The starting nanobody sat across a β-strand of its target, a helix-turn-helix transcriptional regulator from Faecalicoccus. All structures and changes in binding described here were predicted, not measured.

Target: MIQSHIRVKEILACFYQHRKLNYLFSSSSHSYFEFTYVDAGNLYTVVDDKEYILHSSQCMVYYPNQKHSQFTNAFSGCSCLTILFEMEMNIPESLKNKIILASQQIRLEMKRFIKEIQFDSWMHTEMSLVIFQRILIQALLEQRNSKKESRELVTDDELEPILLYIENHMDKDISVEELCRIFSVSRSSLQSMFRNDLNLTPKQYIADVKMKRAKLLLQEHGYTISEIAYQLGYHSLYYFSRKFKAYFGISPSEYTKSLPQ

Starting nanobody: EVQLVESGGGLVQPGGSLRLSCAASGFTISRYFMSWVRQAPGKGLEWIGRIFDKGVTDYNPSLKSLVTISRDNSKNTLYLQMNSLRAEDTATYYCARGSSRGTLDDDDFDIWGQGTTVTVSS

Modelled complex:
């Protein structure tokens, strides 16, 4: 038997969860690992008395017995994937107390995992384990490579206001030029901040949060597809539907019909 | 027909212990996320905890040291063990069925029991 550096022993629970505004999960700890990935919206978390904000496409690993809490604010809920698991061996502590940036490859695997847990297919337990193991390995590999080319000069105090601006003005057509102007940053600096911390371009990030916000609004059943398109700054329902279908693989109408009654 | 029936409530002295039962019929409880929820007189609903389809439990942090959720799949029955009971634990206790798997909404319980009342009084 080939010896492994890491091995997931078992997924104890996994679920995709929509958390409403002002959600609070008070401080807790447990004997198993927890992985949390934010698919849409924002999740605040306190881990060992330090606060983090997980934006869309970001994740965190909570280690056994690590004290943590999770909450949302009054402006944005979130949709997140949670995986409770045991390891055959401990995960290297290089992921501890860190926001993990989901690369394009990891985000693809997350989409596969989310689909897998929504259906009771034959061998879904084994498939879920394989997908999650791959996600963890890829995250560790990417973290090791990132350390060799560290760009520790970019701080949260520059990027966080930009992300909050985008989140609070999704009803408008936000341009990269506008962001550069408002925050007094060059285009290359803005591109670098987004790539280093989010592994996305600013334009990709804006599109990503709008599409995921559209999905959240559809799940809440309070808006027509036309209303959602206009709330997100789209001037054409046709264009919105095409972008949504390109992003999620089905139209907004088809997605709404697939929701639980 | 799908049904949840709680039992085991009653009067208990402060510091005492009590085990509540929730018998399920019409479905298999191990295929669902199952929760316990309580409502003190004049108060809103308070989520106590849940048991996932594979048997892992998750608790309201403020209650974690006082409660244990378990189930017996052969009896299709969910349990809530409560210890070191206090006057503020006086409430009607409900079991509730959540998602079948894979998706969890915070307040999305489709089947509720009628509740069982626990009174903690000297």
């Amino acid at each position: 038997m080939i010896q492994s550096h890491i091995r997931v022993k078992e997924i104890l629970a996994c679920f995709y969860q929509h958390r409403k505004l002002n959600y609070l999960f008070s401080s807790s700890s447990h004997s198993y690992f927890e992985f949390t990935y934010v698919d849409a919206g924002n999740l605040y978390t306190v881990v060992d008395d330090k606060e983090y904000i997980l934006h869309s496409s970001q994740c965190m690993v909570y280690y056994p017995n690590q004290k943590h809490s999770q909450f949302t604010n009054a402006f944005s809920g979130c949709s997140c994937l949670t995986i409770l698991f045991e390891m055959e061996m401990n995960i290297p502590e290089s992921l501890k107390n860190k926001i993990i940036l989901a690369s394009q490859q990891i985000r693809l695997e997350m989409k596969r995992f989310i689909k897998e847990i929504q259906f009771d297919s034959w061998m879904h337990t084994e498939m879920s384990l394989v997908i999650f193991q791959r996600i963890l390995i890829q995250a560790l590999l990417e973290q090791r490579n990132s350390k060799k080319e560290s760009r520790e000069l970019v701080t949260d105090d520059e990027l966080e206001p930009i992300l909050l601006y985008i989140e609070n003005h999704m009803d408008k057509d936000i341009s990269v030029e506008e962001l550069c102007r408002i925050f007094s940053v060059s285009r290359s600096s803005l591109q670098s901040m987004f790539r280093n911390d989010l592994n996305l371009t600013p334009k990709q990030y804006i599109a990503d949060v709008k599409m995921k916000r559209a999905k959240l609004l559809l799940q809440e059943h309070g808006y027509t597809i036309s209303e959602i398109a206009y709330q997100l700054g789209y001037h054409s329902l046709y264009y919105f539907s095409r972008k949504f279908k390109a992003y999620f693989g089905i139209s907004p109408s088809e997605y709404t019909k697939s929701l639980p009654q | 027909e799908v049904q949840l029936v709680e039992s085991g409530g009653g009067l208990v002295q402060p510091g005492g212990s009590l085990r509540l039962s929730c018998a399920a019929s019409g479905f298999t409880i191990s295929r669902y996320f199952m929760s316990w929820v309580r409502q003190a007189p004049g108060k809103g609903l308070e989520w106590i905890g849940r048991i996932f389809d594979k048997g892992v439990t998750d608790y309201n942090p403020s209650l974690k040291s006082l409660v244990t959720i378990s189930r017996d799949n052969s009896k299709n029955t969910l349990y809530l063990q409560m210890n070191s009971l206090r006057a503020e634990d006086t409430a009607t206790y409900y079991c509730a069925r959540g998602s079948s798997r894979g998706t969890l909404d915070d307040d999305d319980f489709d089947i509720w029991g009628q509740g069982t009342t626990v009174t903690v009084s000297s």

Numbered sequentially along each chain, binder Phe33 and Phe52 met target Phe15, while the CDR3 backbone hydrogen-bonded to that of target Tyr16. CDR2 also reached target Ile11, Leu12 and Tyr32, and framework Pro61 rested on the target's Phe25 loop. Each mutant was built on, and compared with, the best design so far, called the template.

## Mutant 1

In CDR3, Asp105 went to Asn and Asp106 to Thr. Asp105 had grazed target His18, while Asp106 had hydrogen-bonded to Gln17 and leaned on Tyr23. The variant showed poorer predicted binding and could not be placed reliably. Removing two negative charges near target Lys20 may have contributed.

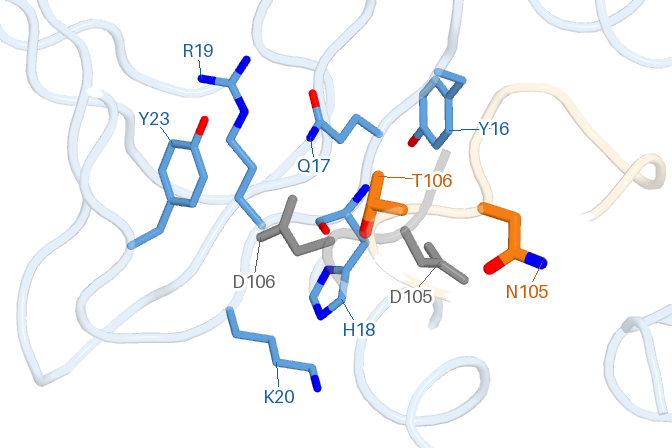
Asp105 to Asn and Asp106 to Thr overlaid on the template pose, with old side chains gray, new ones orange, and target residues including Gln17, His18 and Tyr23 blue. These views use one predicted model apiece and draw its polar contacts as dashes; the discussion ignores those that don't recur across predictions.

## Mutant 2

Gly102 went to Leu and Leu104 to Val. Both had paired with the backbone of target Tyr16, and Leu104 had also covered Phe15 and Gln17. Per the model, the pair probably boosted affinity greatly, and this became the template.

Val104 kept the old contacts, while Leu102 reached target Cys14, Phe15 and Tyr16 on the strand and Ile114 and Gln118 on a helix. Binder Asp105 also gained a hydrogen bond to the backbone of target His18. Filling the space beside the glycine plausibly helped, though neither mutation was tested alone.

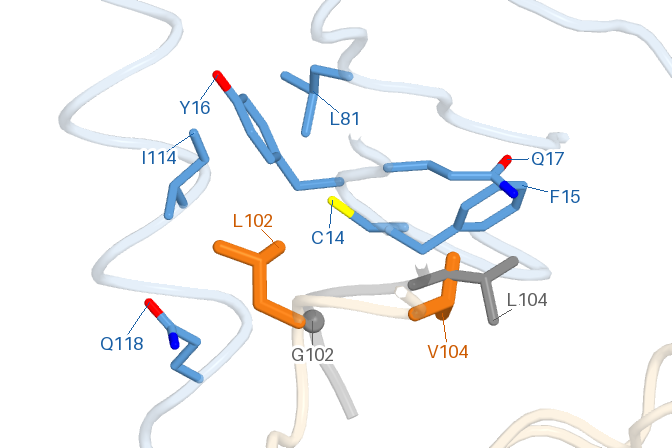
Gly102 to Leu and Leu104 to Val, with target Cys14 through Gln17, Ile114 and Gln118.

## Mutant 3

Lys54 to Tyr changed a CDR2 residue that now only brushed target Ile11, Leu12 and Ile117. The computed verdict was sharply reduced binding. The ring lay against all three, but binder Leu102 lost target Cys14. These contacts hardly explained so large a drop.

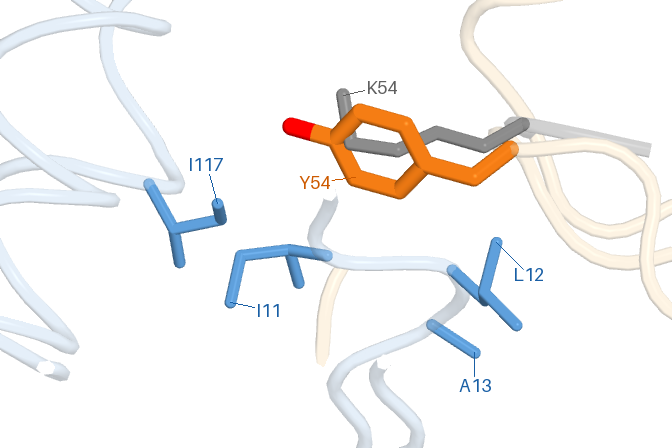
Lys54 to Tyr, with target Ile11, Leu12 and Ile117.

## Mutant 4

The same Lys54, lightly touching those three target residues, went to Phe. This variant showed far poorer predicted binding, with no dependable pose. Both rings had fared badly, suggesting that lysine's charge or flexibility mattered.

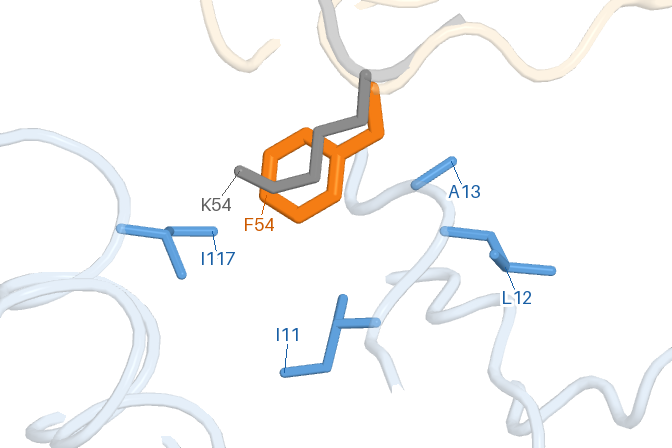
Lys54 to Phe, with target Ile11, Leu12 and Ile117.

## Mutant 5

Asp105 to Tyr replaced the residue that lay against target His18 and bonded to its backbone. Per the model, this probably lowered affinity greatly. The pose was uncertain, but a bulky ring seemed a poor substitute for a short hydrogen-bond acceptor.

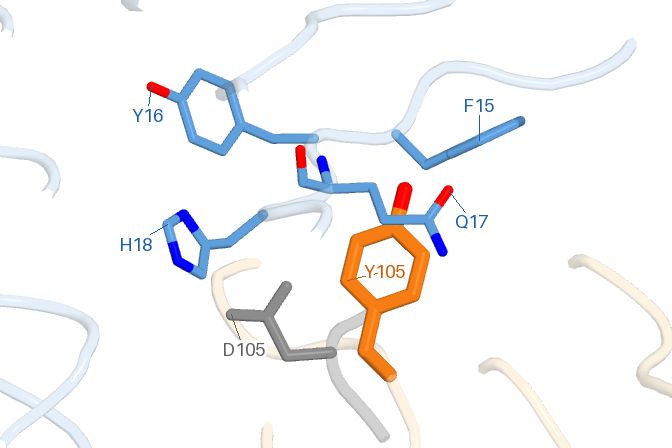
Asp105 to Tyr overlaid on the template pose, with target Phe15 through His18.

## Mutant 6

Val104 went to Tyr and Asp105 to Thr. The valine had contacted target Phe15, Gln17 and the Tyr16 backbone, and the aspartate had held His18. The predicted verdict was much reduced binding. No trustworthy pose emerged, and the loss could not be divided between the mutations.

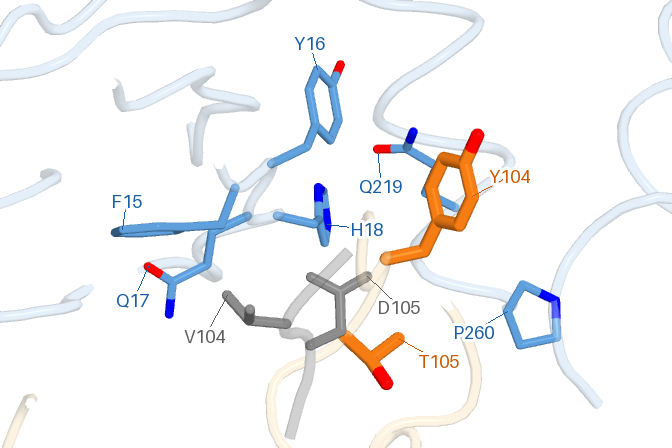
Val104 to Tyr and Asp105 to Thr overlaid on the template pose, with target Phe15 through His18.

## Mutant 7

Phe52 to Trp and Leu102 to Phe enlarged two hydrophobic residues, the first on target Ala13 and Phe15, the second between strand and helix. The variant showed far poorer computed binding. Yet Trp52 kept the same partners, and Phe102 added target Leu81 and Ile117. Crowding at either site was possible, but the contacts gave no clear explanation.

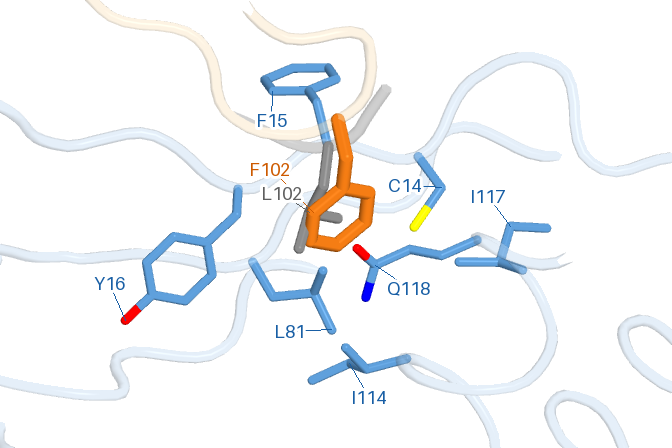
Leu102 to Phe, with target Cys14 through Tyr16, Leu81, Ile114, Ile117 and Gln118.

## Mutant 8

Gly98 to Tyr altered a CDR3 position with no lasting target contact. Per the model, it probably raised affinity, and the mutation joined the template. Tyr98 made no consistent contact either, but binder Lys54 regained a hydrogen bond to the backbone of target Ile11, and binder Lys64 formed one with target Ser28. The effect was presumably indirect, perhaps through a steadier CDR3.

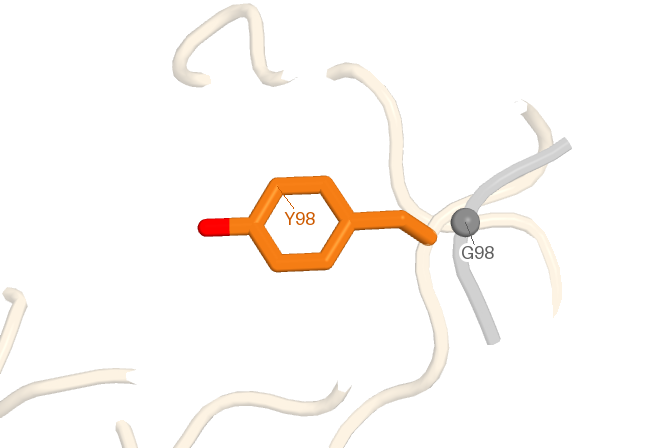
Gly98 to Tyr, with no target residue near enough to draw.

## Mutant 9

Lys54 and Thr103 both went to Ile. The lysine had bonded to the backbone of target Ile11 and touched Leu12, while the threonine had skimmed Tyr16. The modelled verdict was greatly reduced binding.

Ile54 kept only Leu12, and Ile103 still just skimmed Tyr16. Binder Val56 lost target Tyr32, and binder Lys64 lost Ser28. Removing the lysine's amine would fit all three replacements at position 54, although Ile103 may have shared the blame.

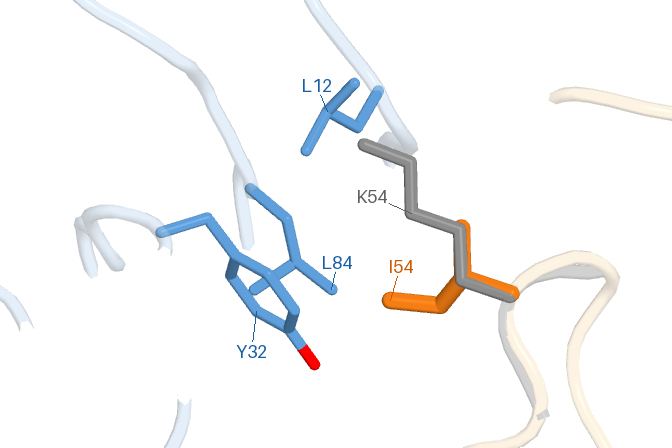
Lys54 to Ile, with the template overlaid on the new pose, near target Leu12, Tyr32 and Leu84.

## Mutant 10

Leu102, then nestled against target Cys14, Phe15 and Tyr16, went to Lys. The variant showed poorer predicted binding. Lys102 kept the backbone pairing with Tyr16 and reached target Ile117, hydrogen-bonding to its backbone, but gave up the packing along the strand. Contacts gained elsewhere, including a salt bridge from binder Asp107 to target Lys20, apparently did not repay that hydrophobic loss.

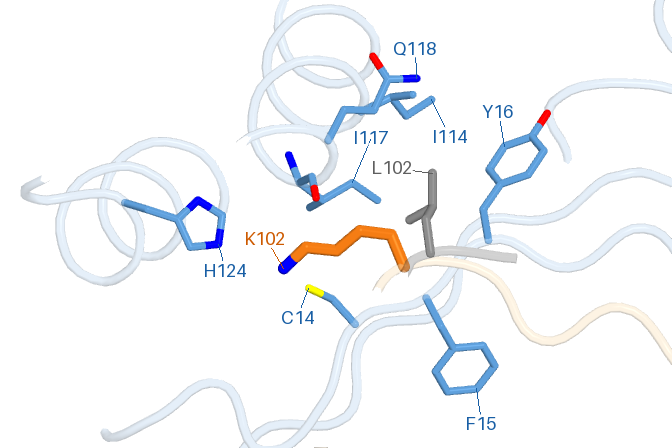
Leu102 to Lys, with target Cys14 through Tyr16, Ile117 and Gln118.

## Mutant 11

Arg50 went to Ser and Asp105 to Gln. The CDR2 arginine had just reached target Gln17, and the aspartate had bonded to His18. Per the model, the pair probably cut affinity steeply. Without a reliable pose the cause stayed unclear, though each mutation removed a charge near the strand.

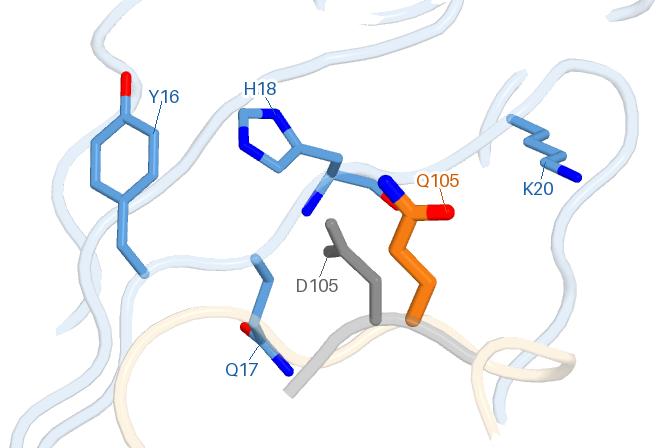
Asp105 to Gln, with target Tyr16, Gln17, His18 and Lys20.

## Mutant 12

Asp105 to Tyr came up again, now in the Tyr98 template, where the aspartate still held the backbone of target His18. The predicted verdict was severely reduced binding. Tyr105 touched His18 and hydrogen-bonded to it, but no longer to its backbone, suggesting that this particular bond mattered.

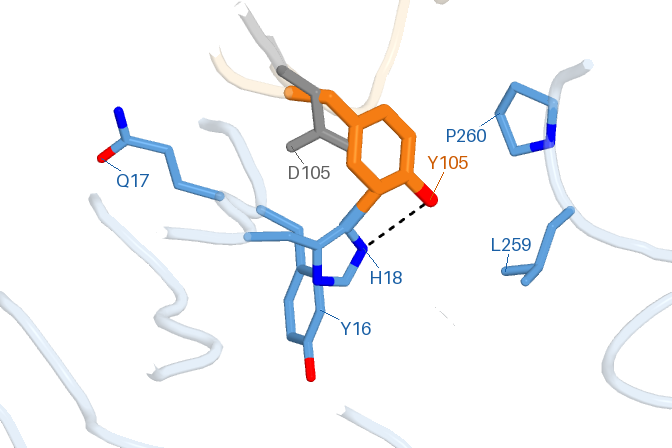
Asp105 to Tyr, with target Tyr16 through His18, Leu259 and Pro260.

## Mutant 13

Arg50 to Glu reversed a charge in glancing contact with target Gln17. The variant showed far poorer modelled binding. Glu50 found no steady partner, and binder Arg31 lost a salt bridge to target Asp120, although binder Phe33 and Asp107 gained contacts. Arg50 may have supported the acidic CDR3 electrostatically, since its own target contact seemed too slight to explain the loss.

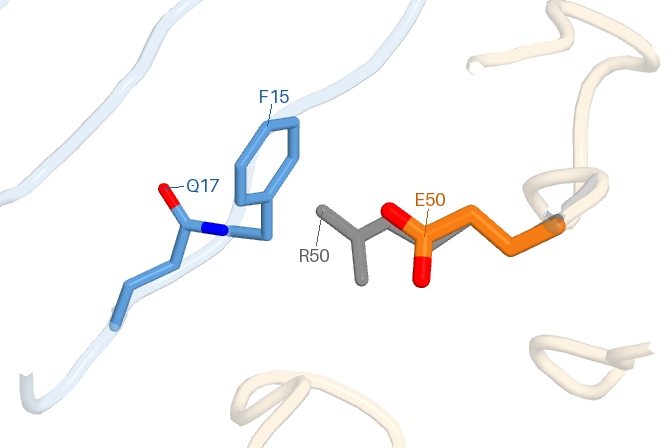
Arg50 to Glu, with target Phe15 and Gln17.

## Mutant 14

Asp105 to Thr, alone this time, replaced the partner of the target's His18 backbone. Per the model, it probably lowered affinity. Thr105 merely grazed His18, and the missing backbone hydrogen bond was again the likely cost.

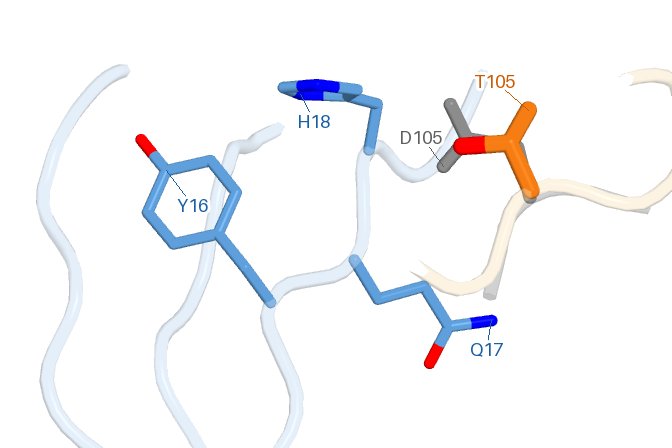
Asp105 to Thr, with target Tyr16, Gln17 and His18.

## Mutant 15

Asp58 to Gln changed a CDR2 residue at the edge of target Phe25. The computed verdict was improved binding, and the mutation was kept. Gln58 settled against Phe25, and binder Asp105 gained a further hydrogen bond to target His18, although binder Lys64 lost its bond to Ser28. A longer, neutral side chain probably suited the aromatic ring better than a carboxylate.

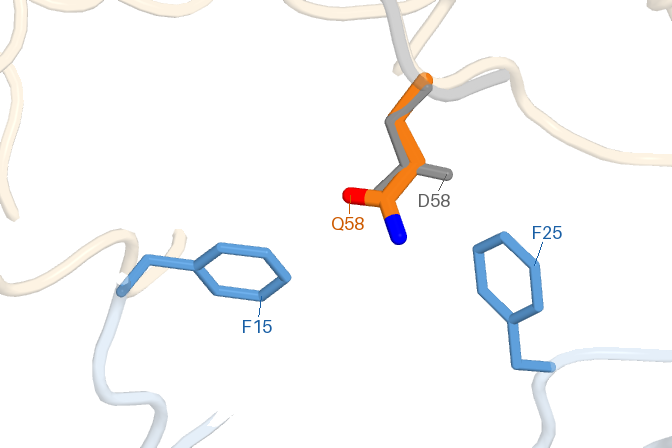
Asp58 to Gln, with target Phe15 and Phe25.

## The final design

The best design carried Asp58 to Gln, Gly98 to Tyr, Gly102 to Leu and Leu104 to Val. It was predicted to bind far better than the start, with a confidently modelled interface.

Final nanobody: EVQLVESGGGLVQPGGSLRLSCAASGFTISRYFMSWVRQAPGKGLEWIGRIFDKGVTQYNPSLKSLVTISRDNSKNTLYLQMNSLRAEDTATYYCARYSSRLTVDDDDFDIWGQGTTVTVSS

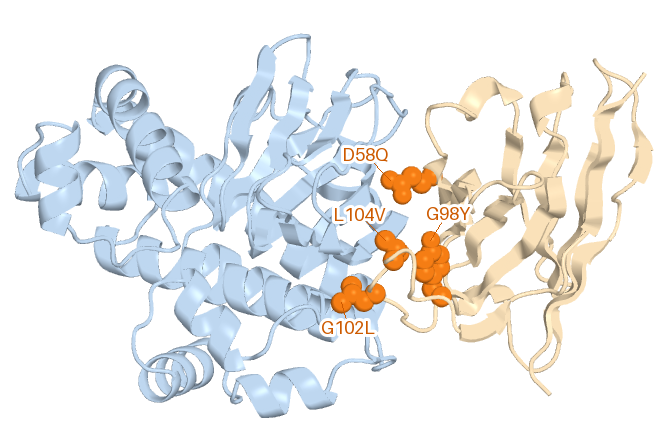
The final complex, with the target pale blue, the binder pale orange and side chains that differ from the start as orange spheres.

The predictions favored a CDR3 paired backbone to backbone with target Tyr16, with aliphatic Leu102 and Val104 around target Phe15 and Asp105 holding the His18 backbone. Tyr98 appeared to help from outside the interface. In CDR2 they favored Lys54 by target Ile11, neutral Gln58 against target Phe25, and keeping Arg50, while Phe52 covered target Ala13 and Phe15.

They disfavored hydrophobic replacements for binder Lys54, lysine at 102, glutamate at 50, enlarging 52 and 102 together, and every mutant that replaced Asp105. Extra contacts alone were a poor guide, as several bulkier side chains touched more of the target yet lowered predicted binding.